Researcher: The binder covers a surface made of strands, a neighbouring helix and the N-terminal segment of its target, a thioredoxin-dependent peroxiredoxin from Azospirillaceae.

The target sequence is: MYLTMGLELEEENERAAMSPQLAEVIETTLAHVTTAAPGLGAQAPAFHLVDTDGREVALADFRGRPLVVSFIRGGWCSFCSLELSELEAARAEIEATGAALIAITPERFAQACATRRSNGVGFPVLVDEGMAVARDWGLVFRLPSEWYDLYRADGLDLSEVTGGDGLELPVPATFVLDRNGAVRASFVDANYRRRLDPMLVLHTLEQMQEDQ

The starting minibinder, 72 residues long, is: MTPMQYMEKVASRFGLDAANIRQKNDDIWTLDEEKTLVVLKREDGNYVLIITDKKTGSQFHLLIKGHSLIDN

Here is the predicted structure of the unmutated complex.
Amino acid sequence: MYLTMGLELEEENERAAMSPQLAEVIETTLAHVTTAAPGLGAQAPAFHLVDTDGREVALADFRGRPLVVSFIRGGWCSFCSLELSELEAARAEIEATGAALIAITPERFAQACATRRSNGVGFPVLVDEGMAVARDWGLVFRLPSEWYDLYRADGLDLSEVTGGDGLELPVPATFVLDRNGAVRASFVDANYRRRLDPMLVLHTLEQMQEDQ
Amino acid sequence: MTPMQYMEKVASRFGLDAANIRQKNDDIWTLDEEKTLVVLKREDGNYVLIITDKKTGSQFHLLIKGHSLIDN
């Protein structure tokens, strides 16, 4: 049984491209990351963000229907891009259950638009520039400057992509909320290479329909 | 439907081998010795499911309503 997306090839590609120094600092850092994500049955923290079409989107807008929320790091992350593509491939089935699907990115607005466009995403991508929402959901961690510097040496400047000092990232996570905004399912793994398989989201939504 | 039958039905939905579910006590069920699935009955009558990916160690946490899926 596969709980997570099968991303072994991408992990091998990352490993082959990544310096041993960067790999070590990431591994060491992730081993100590903790989160304070909302627990099962808790009300999800409210949000009010702008999506990439310029529309205001709030948690309260989804009252009355289930909501699938995917927190990503950004389109620069190949694991996020693969996850977005797989969520889009499942979007019709997710929506057929009556649920809505959104992603929340810490990227600056222009980068978020590029992320949505390049991955062919048809569901809303909400811009959490400054990570206020990800922080309210207990998903933000700080990375050591060595990690930032090594990414920058590889051509990825986190301060330009997400703003701020570039020393914060969200832990990627998937949540399924019920019609009242309470958490019914969560997947939170400090290892950013792990992504919940969208089939598990579908199974959860089907289970929730039978619960009703 | 018994609590075991309910757990077997839920496990099957998530593609887990329902035949190997064992009830450890009144409030705890597990699947296999590696605990790919752990089910904990809460005081409010709902269930917490923890599904572990054996390959990655990643966990999916799910809240299921206690009696709404028992077949009448």
């Amino acid at each position: 049984m596969y709980l997570t997306m099968g991303l072994e090839l991408e992990e091998e590609n990352e490993r082959a491209a990544m310096s041993p120094q960067l790999a070590e600092v990431i591994e060491t850092t992730l081993a100590h990351v903790t989160t304070a994500a909302p627990g099962l049955g808790a009300q999800a923290p409210a949000f009010h963000l702008v999506d990439t079409d310029g529309r205001e989107v709030a948690l309260a807008d989804f009252r009355g229907r289930p909501l699938v929320v995917s927190f990503i790091r950004g389109g620069w992350c190949s694991f996020c891009s693969l996850e977005l593509s797989e969520l889009e491939a499942a979007r019709a089935e997710i929506e057929a259950t009556g649920a809505a699907l959104i992603a929340i990115t810490p990227e600056r607005f222009a980068q978020a638009c590029a992320t949505r466009r390049s991955n062919g995403v048809g569901f809303p991508v909400l811009v959490d520039e400054g990570m206020a929402v990800a922080r309210d959901w207990g998903l933000v961690f700080r990375l050591p400057s060595e990690w930032y510097d090594l990414y920058r040496a590889d051509g990825l400047d986190l301060s330009e992509v997400t703003g701020g000092d570039g020393l914060e990232l969200p832990v990627p996570a998937t949540f399924v909320l019920d019609r009242n905004g309470a958490v019914r399912a969560s997947f939170v793994d400090a290892n950013y290479r792990r992504r919940l398989d969208p089939m598990l989201v579908l199974h959860t939504l089907e289970q929730m329909q039978e619960d009703q | 439907m018994t609590p075991m039958q309910y757990m077997e039905k839920v496990a099957s939905r998530f593609g887990l081998d329902a035949a190997n579910i064992r009830q450890k006590n009144d409030d705890i069920w597990t699947l296999d010795e590696e605990k790919t699935l752990v089910v904990l009955k809460r005081e409010d009558g709902n269930y917490v499911l923890i599904i572990t990916d054996k390959k990655t160690g990643s966990q999916f946490h799910l809240l299921i309503k206690g009696h709404s899926l028992i077949d009448n």

How do they meet?

Modeller: All structures and outcomes here are model predictions, not experimental results. The binder's fifth strand pairs through its backbone with the target's Arg184 and Ser186, while its first helix lies against the target helix bearing His203. Each step edits the incumbent, the best binder so far, and is compared with it.

Researcher: Should Phe60Thr+His61Ile be considered a gain-of-binding variant?

Modeller: No, it is predicted to lose binding heavily. In the fifth strand, Phe60 rests against the target's Leu3, Ala185, Ser186, Phe187, Leu196 and Leu200, a mostly hydrophobic patch. Its neighbour His61 touches target Leu40 and pairs with the backbone of target Ser186. The variant cannot be placed reliably, and neither edit can be blamed alone.

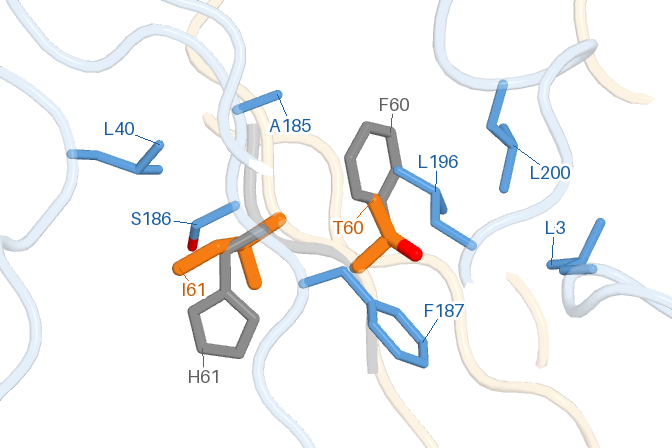
Phe60Thr+His61Ile, with old side chains gray, new ones orange, and target residues, including Leu40, Ser186 and Leu196, blue. These views use one predicted model apiece and draw its polar contacts as dashes; a bond that most other predictions lack is treated as absent in the text.

Researcher: What happens to affinity when Ser58Thr+Phe60Ile is introduced?

Modeller: Predicted affinity falls sharply. Ile60 reaches only the target's Leu196 and Leu200. Thr58, on the same strand, still touches target Phe187 but lacks serine's hydrogen bond to target Asp189. The binder's Ile51 and Asp53 also lose contacts near the target's N-terminus. Either edit could contribute.

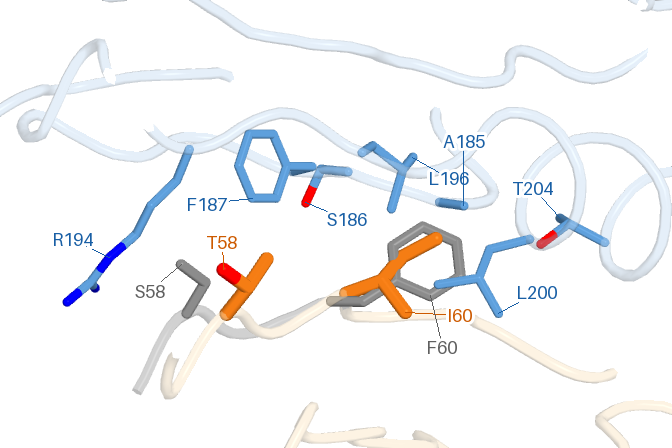
Ser58Thr+Phe60Ile near the target's Phe187, Leu196 and Leu200.

Researcher: If the binder carried Leu63Pro, would its binding get stronger?

Modeller: No, it is expected to stay about the same, so the starting design remains the incumbent. Proline has no amide hydrogen, and this fifth-strand position loses its backbone pairing and packing with target Arg184, though it keeps another hydrogen bond there and still touches target Leu40. New contacts from the binder's Tyr6 and Lys9 may compensate.

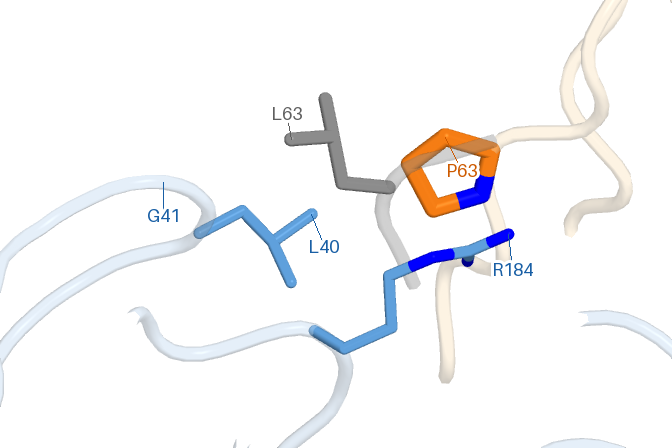
Leu63Pro beside the target's Leu40, Gly41 and Arg184.

Researcher: Does Lys65Met+Asp71Pro count as a gain-of-binding variant?

Modeller: Yes, it gains predicted binding and becomes the incumbent. Both positions are in loops. Like lysine, Met65 lies against the target's Arg184 and Asp211, with a backbone hydrogen bond to the latter. Position 71 has no lasting target contact before or after. Elsewhere, the binder's Tyr6 and Arg13 gain hydrogen bonds to target His203, and its Lys9 gains a salt bridge to target Glu210, while Arg13 lets go of target Gln207. Removing a positive charge beside the target's arginine may help, but the two edits are not separated.

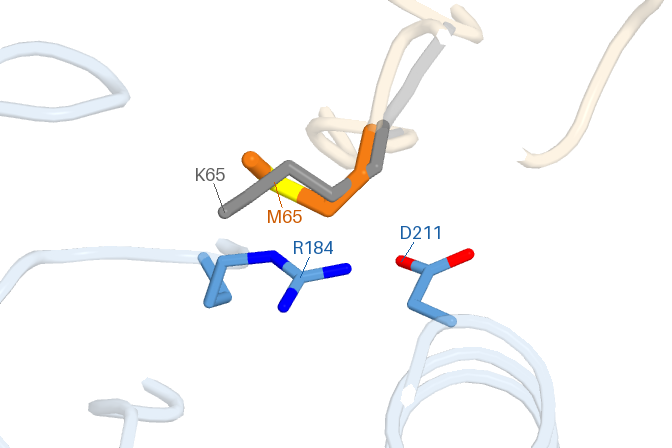
Lys65Met beside the target's Arg184 and Asp211.

Researcher: How does affinity respond to Arg13Gln+Gln59Glu?

Modeller: Computed affinity falls. In the first helix, Gln13 keeps the hydrogen bond to target His203 but loses arginine's packing there and its salt bridge to target Glu206. Position 59, in the fifth strand, only grazes the target either way. The lost charge pair is a plausible cause, though the added glutamate may matter too.

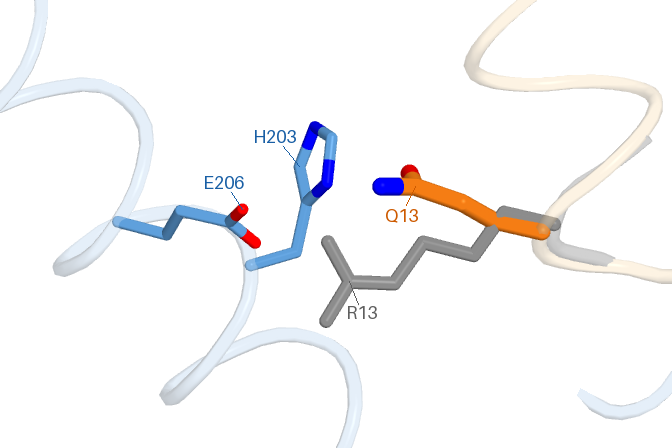
Arg13Gln beside the target's His203 and Glu206.

Researcher: Would Phe60Ser make binding stronger?

Modeller: No, binding is predicted to weaken greatly. The incumbent's Phe60 sits among the target's Leu3, Ala185, Leu196 and Leu200, and with serine no dependable bound arrangement emerges. This edit stands alone, so it suggests that a small polar group cannot replace the ring on that hydrophobic patch.

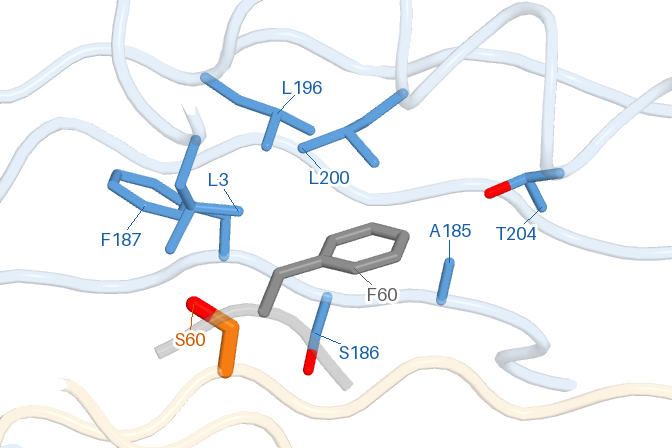
Phe60Ser, laid onto the earlier design's pose, near the target's Leu3, Ala185, Leu196 and Leu200.

Researcher: Is Gln59Asn+Phe60Leu a gain-of-binding variant?

Modeller: No, the modelled loss is large. Leu60 holds the target's Leu196 and Leu200 but misses its Leu3 and Ala185, while binder Asn59 stays marginal to the interface. Leucine is hydrophobic but probably too short to span the patch, although the paired edit leaves that uncertain.

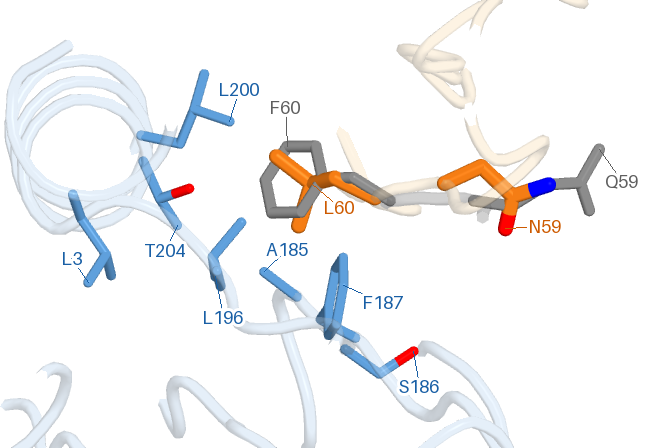
Gln59Asn+Phe60Leu near the target's Leu3, Ala185, Leu196 and Leu200.

Researcher: What happens to affinity with Phe60Met?

Modeller: It falls steeply in the prediction. Methionine likewise keeps only the target's Leu196 and Leu200, and the binder's first helix loses its hydrogen bonds to target His203. With no second edit involved, I infer that hydrophobicity is not enough, and that the broad, flat ring fills this space better than a flexible chain.

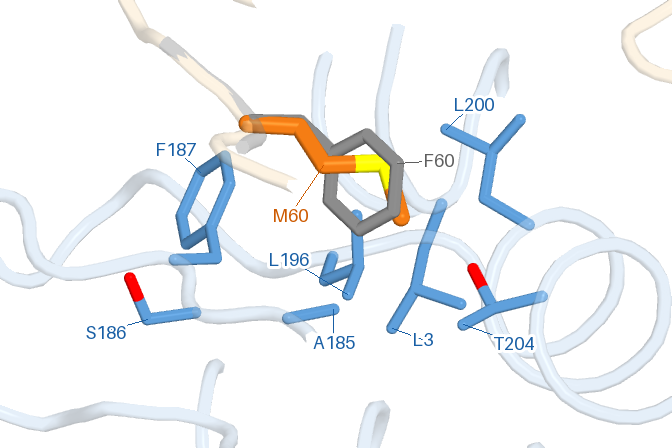
Phe60Met among the target's Leu3, Ala185, Leu196 and Leu200.

Researcher: If the binder carried Arg13Ser+Gln59Leu, would it bind more strongly?

Modeller: No, predicted binding is far weaker. The incumbent's Arg13 engages the target's His203 and Glu206, and serine has neither its reach nor its charge. Leucine replaces a glutamine that just brushes the target. The variant's placement is too uncertain to read new contacts or divide the blame.

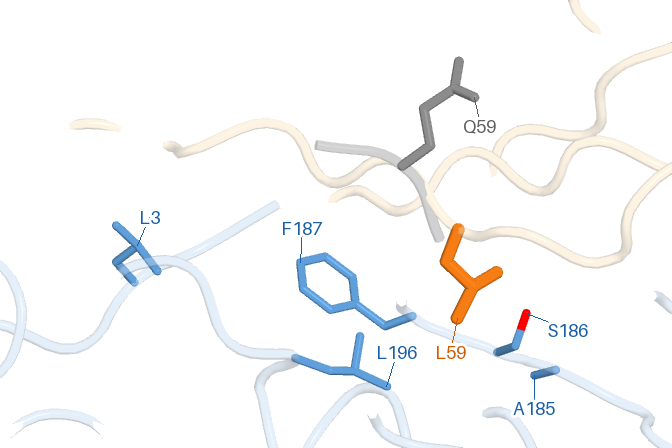
Gln59Leu near the target's Leu3, Ser186 and Phe187.

Researcher: Should Leu49His+Ile64Leu be considered a gain-of-binding variant?

Modeller: No, it loses much of its computed binding. In the fourth strand, position 49 gives up a faint contact with target His203. In the fifth, Leu64 touches target Gln207 as isoleucine does. The binder's Phe14, Leu16 and Leu62 each lose some packing, so the edits may disturb the binder's own fold, but the direct contacts explain little.

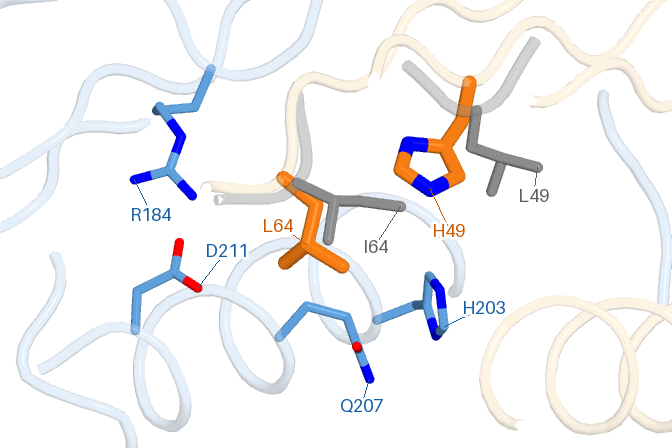
Leu49His+Ile64Leu near the target's His203 and Gln207.

Researcher: What does Lys9Asn do to affinity?

Modeller: Modelled affinity falls. Lys9, in the first helix, forms a salt bridge with target Glu210, whereas the shorter, neutral asparagine makes no persistent contact. The binder's Tyr6 and Arg13 also rearrange their hydrogen bonds. A long, positive side chain seems to suit this acidic stretch of the target helix.

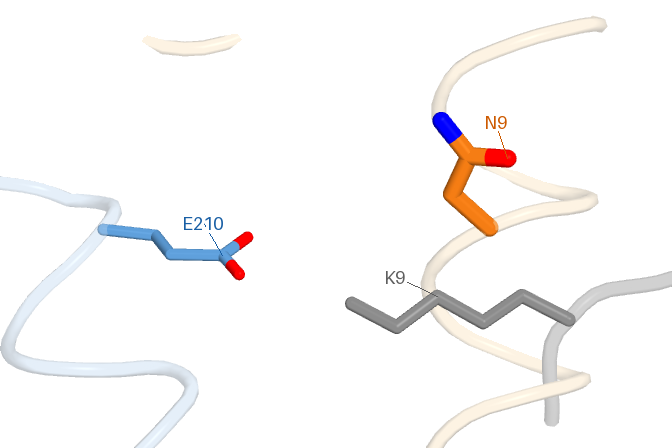
Lys9Asn near the target's Glu210.

Researcher: Would binding get stronger with Val10Ala+Phe60Ile?

Modeller: No, it is expected to become much weaker. Ile60 keeps the target's Leu3 and Leu196 but loses its Ala185 and Leu200. In the binder's first helix, Ala10 lacks valine's light touch on target His203, and the hydrogen bonds from binder Tyr6 and Arg13 to that histidine disappear. Isoleucine again covers only part of the patch, a likely cost, though the alanine may add to it.

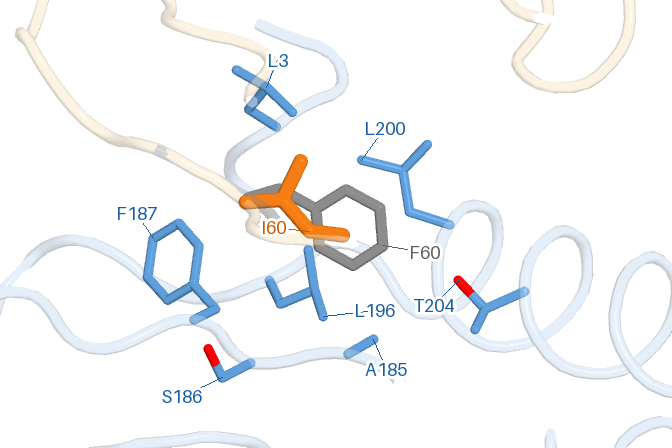
Phe60Ile among the target's Leu3, Ala185, Leu196 and Leu200.

Researcher: Is Lys35Asp a gain-of-binding variant?

Modeller: Yes, it is predicted to gain binding and becomes the incumbent. Neither residue at this loop position holds on to the target. Elsewhere, binder Tyr6 gains packing against target His203 and binder Ser68 against target Asp211, while the binder's Arg42 and Leu62 each lose a contact. The charge reversal may act indirectly, but the contacts do not establish how.

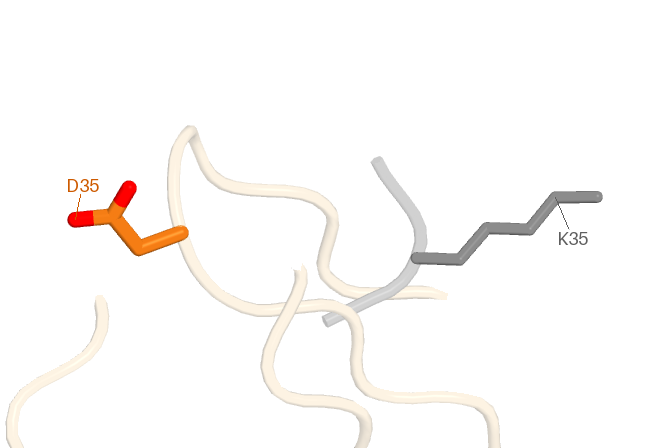
Lys35Asp, with the old binder laid onto the new pose and no target residue close enough to be drawn.

Researcher: What happens to affinity when Leu63Val is introduced?

Modeller: Predicted affinity holds about steady, and the incumbent stays. Valine preserves leucine's packing against the target's Leu40 and Arg184, along with both hydrogen bonds to that arginine. Those bonds come from the binder's backbone, which may explain why a smaller nonpolar side chain serves about as well.

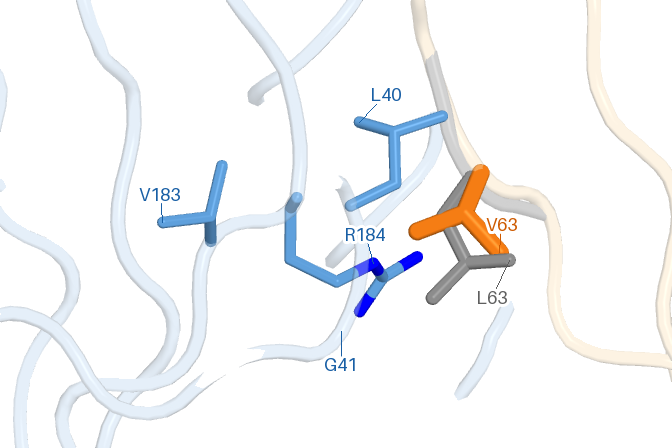
Leu63Val beside the target's Leu40, Gly41, Val183 and Arg184.

Researcher: If the binder carried Leu49Val, would its binding get stronger?

Modeller: No, computed binding stays about the same, so the edit is not kept. Valine drops leucine's faint contact with target His203, while binder Lys9 gains a hydrogen bond to target Gln207. That faint contact appears dispensable, so its loss probably does not explain the result for Leu49His+Ile64Leu.

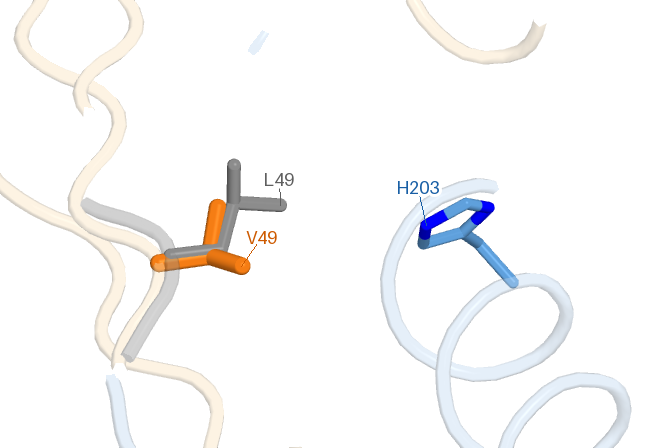
Leu49Val near the target's His203.

Researcher: Which design is best overall?

Modeller: The one carrying Lys35Asp+Lys65Met+Asp71Pro. It is predicted to bind far better than the starting design, with a confidently modelled interface.

Its sequence is: MTPMQYMEKVASRFGLDAANIRQKNDDIWTLDEEDTLVVLKREDGNYVLIITDKKTGSQFHLLIMGHSLIPN

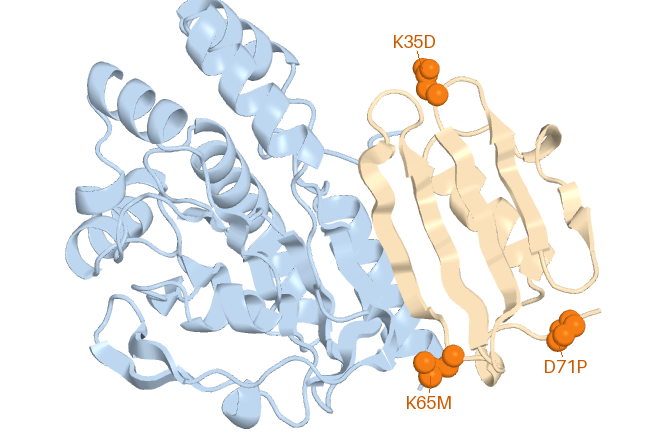
The whole final complex, with the target pale blue, the binder pale orange, and the side chains changed by Lys35Asp+Lys65Met+Asp71Pro as orange spheres.

Researcher: What does this target want from a binder?

Modeller: The predictions favor a strand that pairs with the target's Arg184 and Ser186 and sets Phe60 into the hydrophobic patch of target Leu3, Ala185, Leu196 and Leu200. Along the target helix, they favor long, positive side chains, with binder Lys9 facing target Glu210 and binder Arg13 facing target Glu206, although the evidence for Arg13 comes only from paired edits. The binder's aromatic Tyr6 and Phe14 also lie against target His203.

In the binder's loops, the predictions prefer Asp35, and Met65 together with Pro71, though none of these adds a direct contact. Binder position 63 tolerates valine or proline, and position 49 valine. They argue against Leu49His+Ile64Leu, against shorter, neutral residues at binder positions 9 and 13, and above all against replacing Phe60, since every variant with a polar or nonaromatic hydrophobic residue there fares far worse.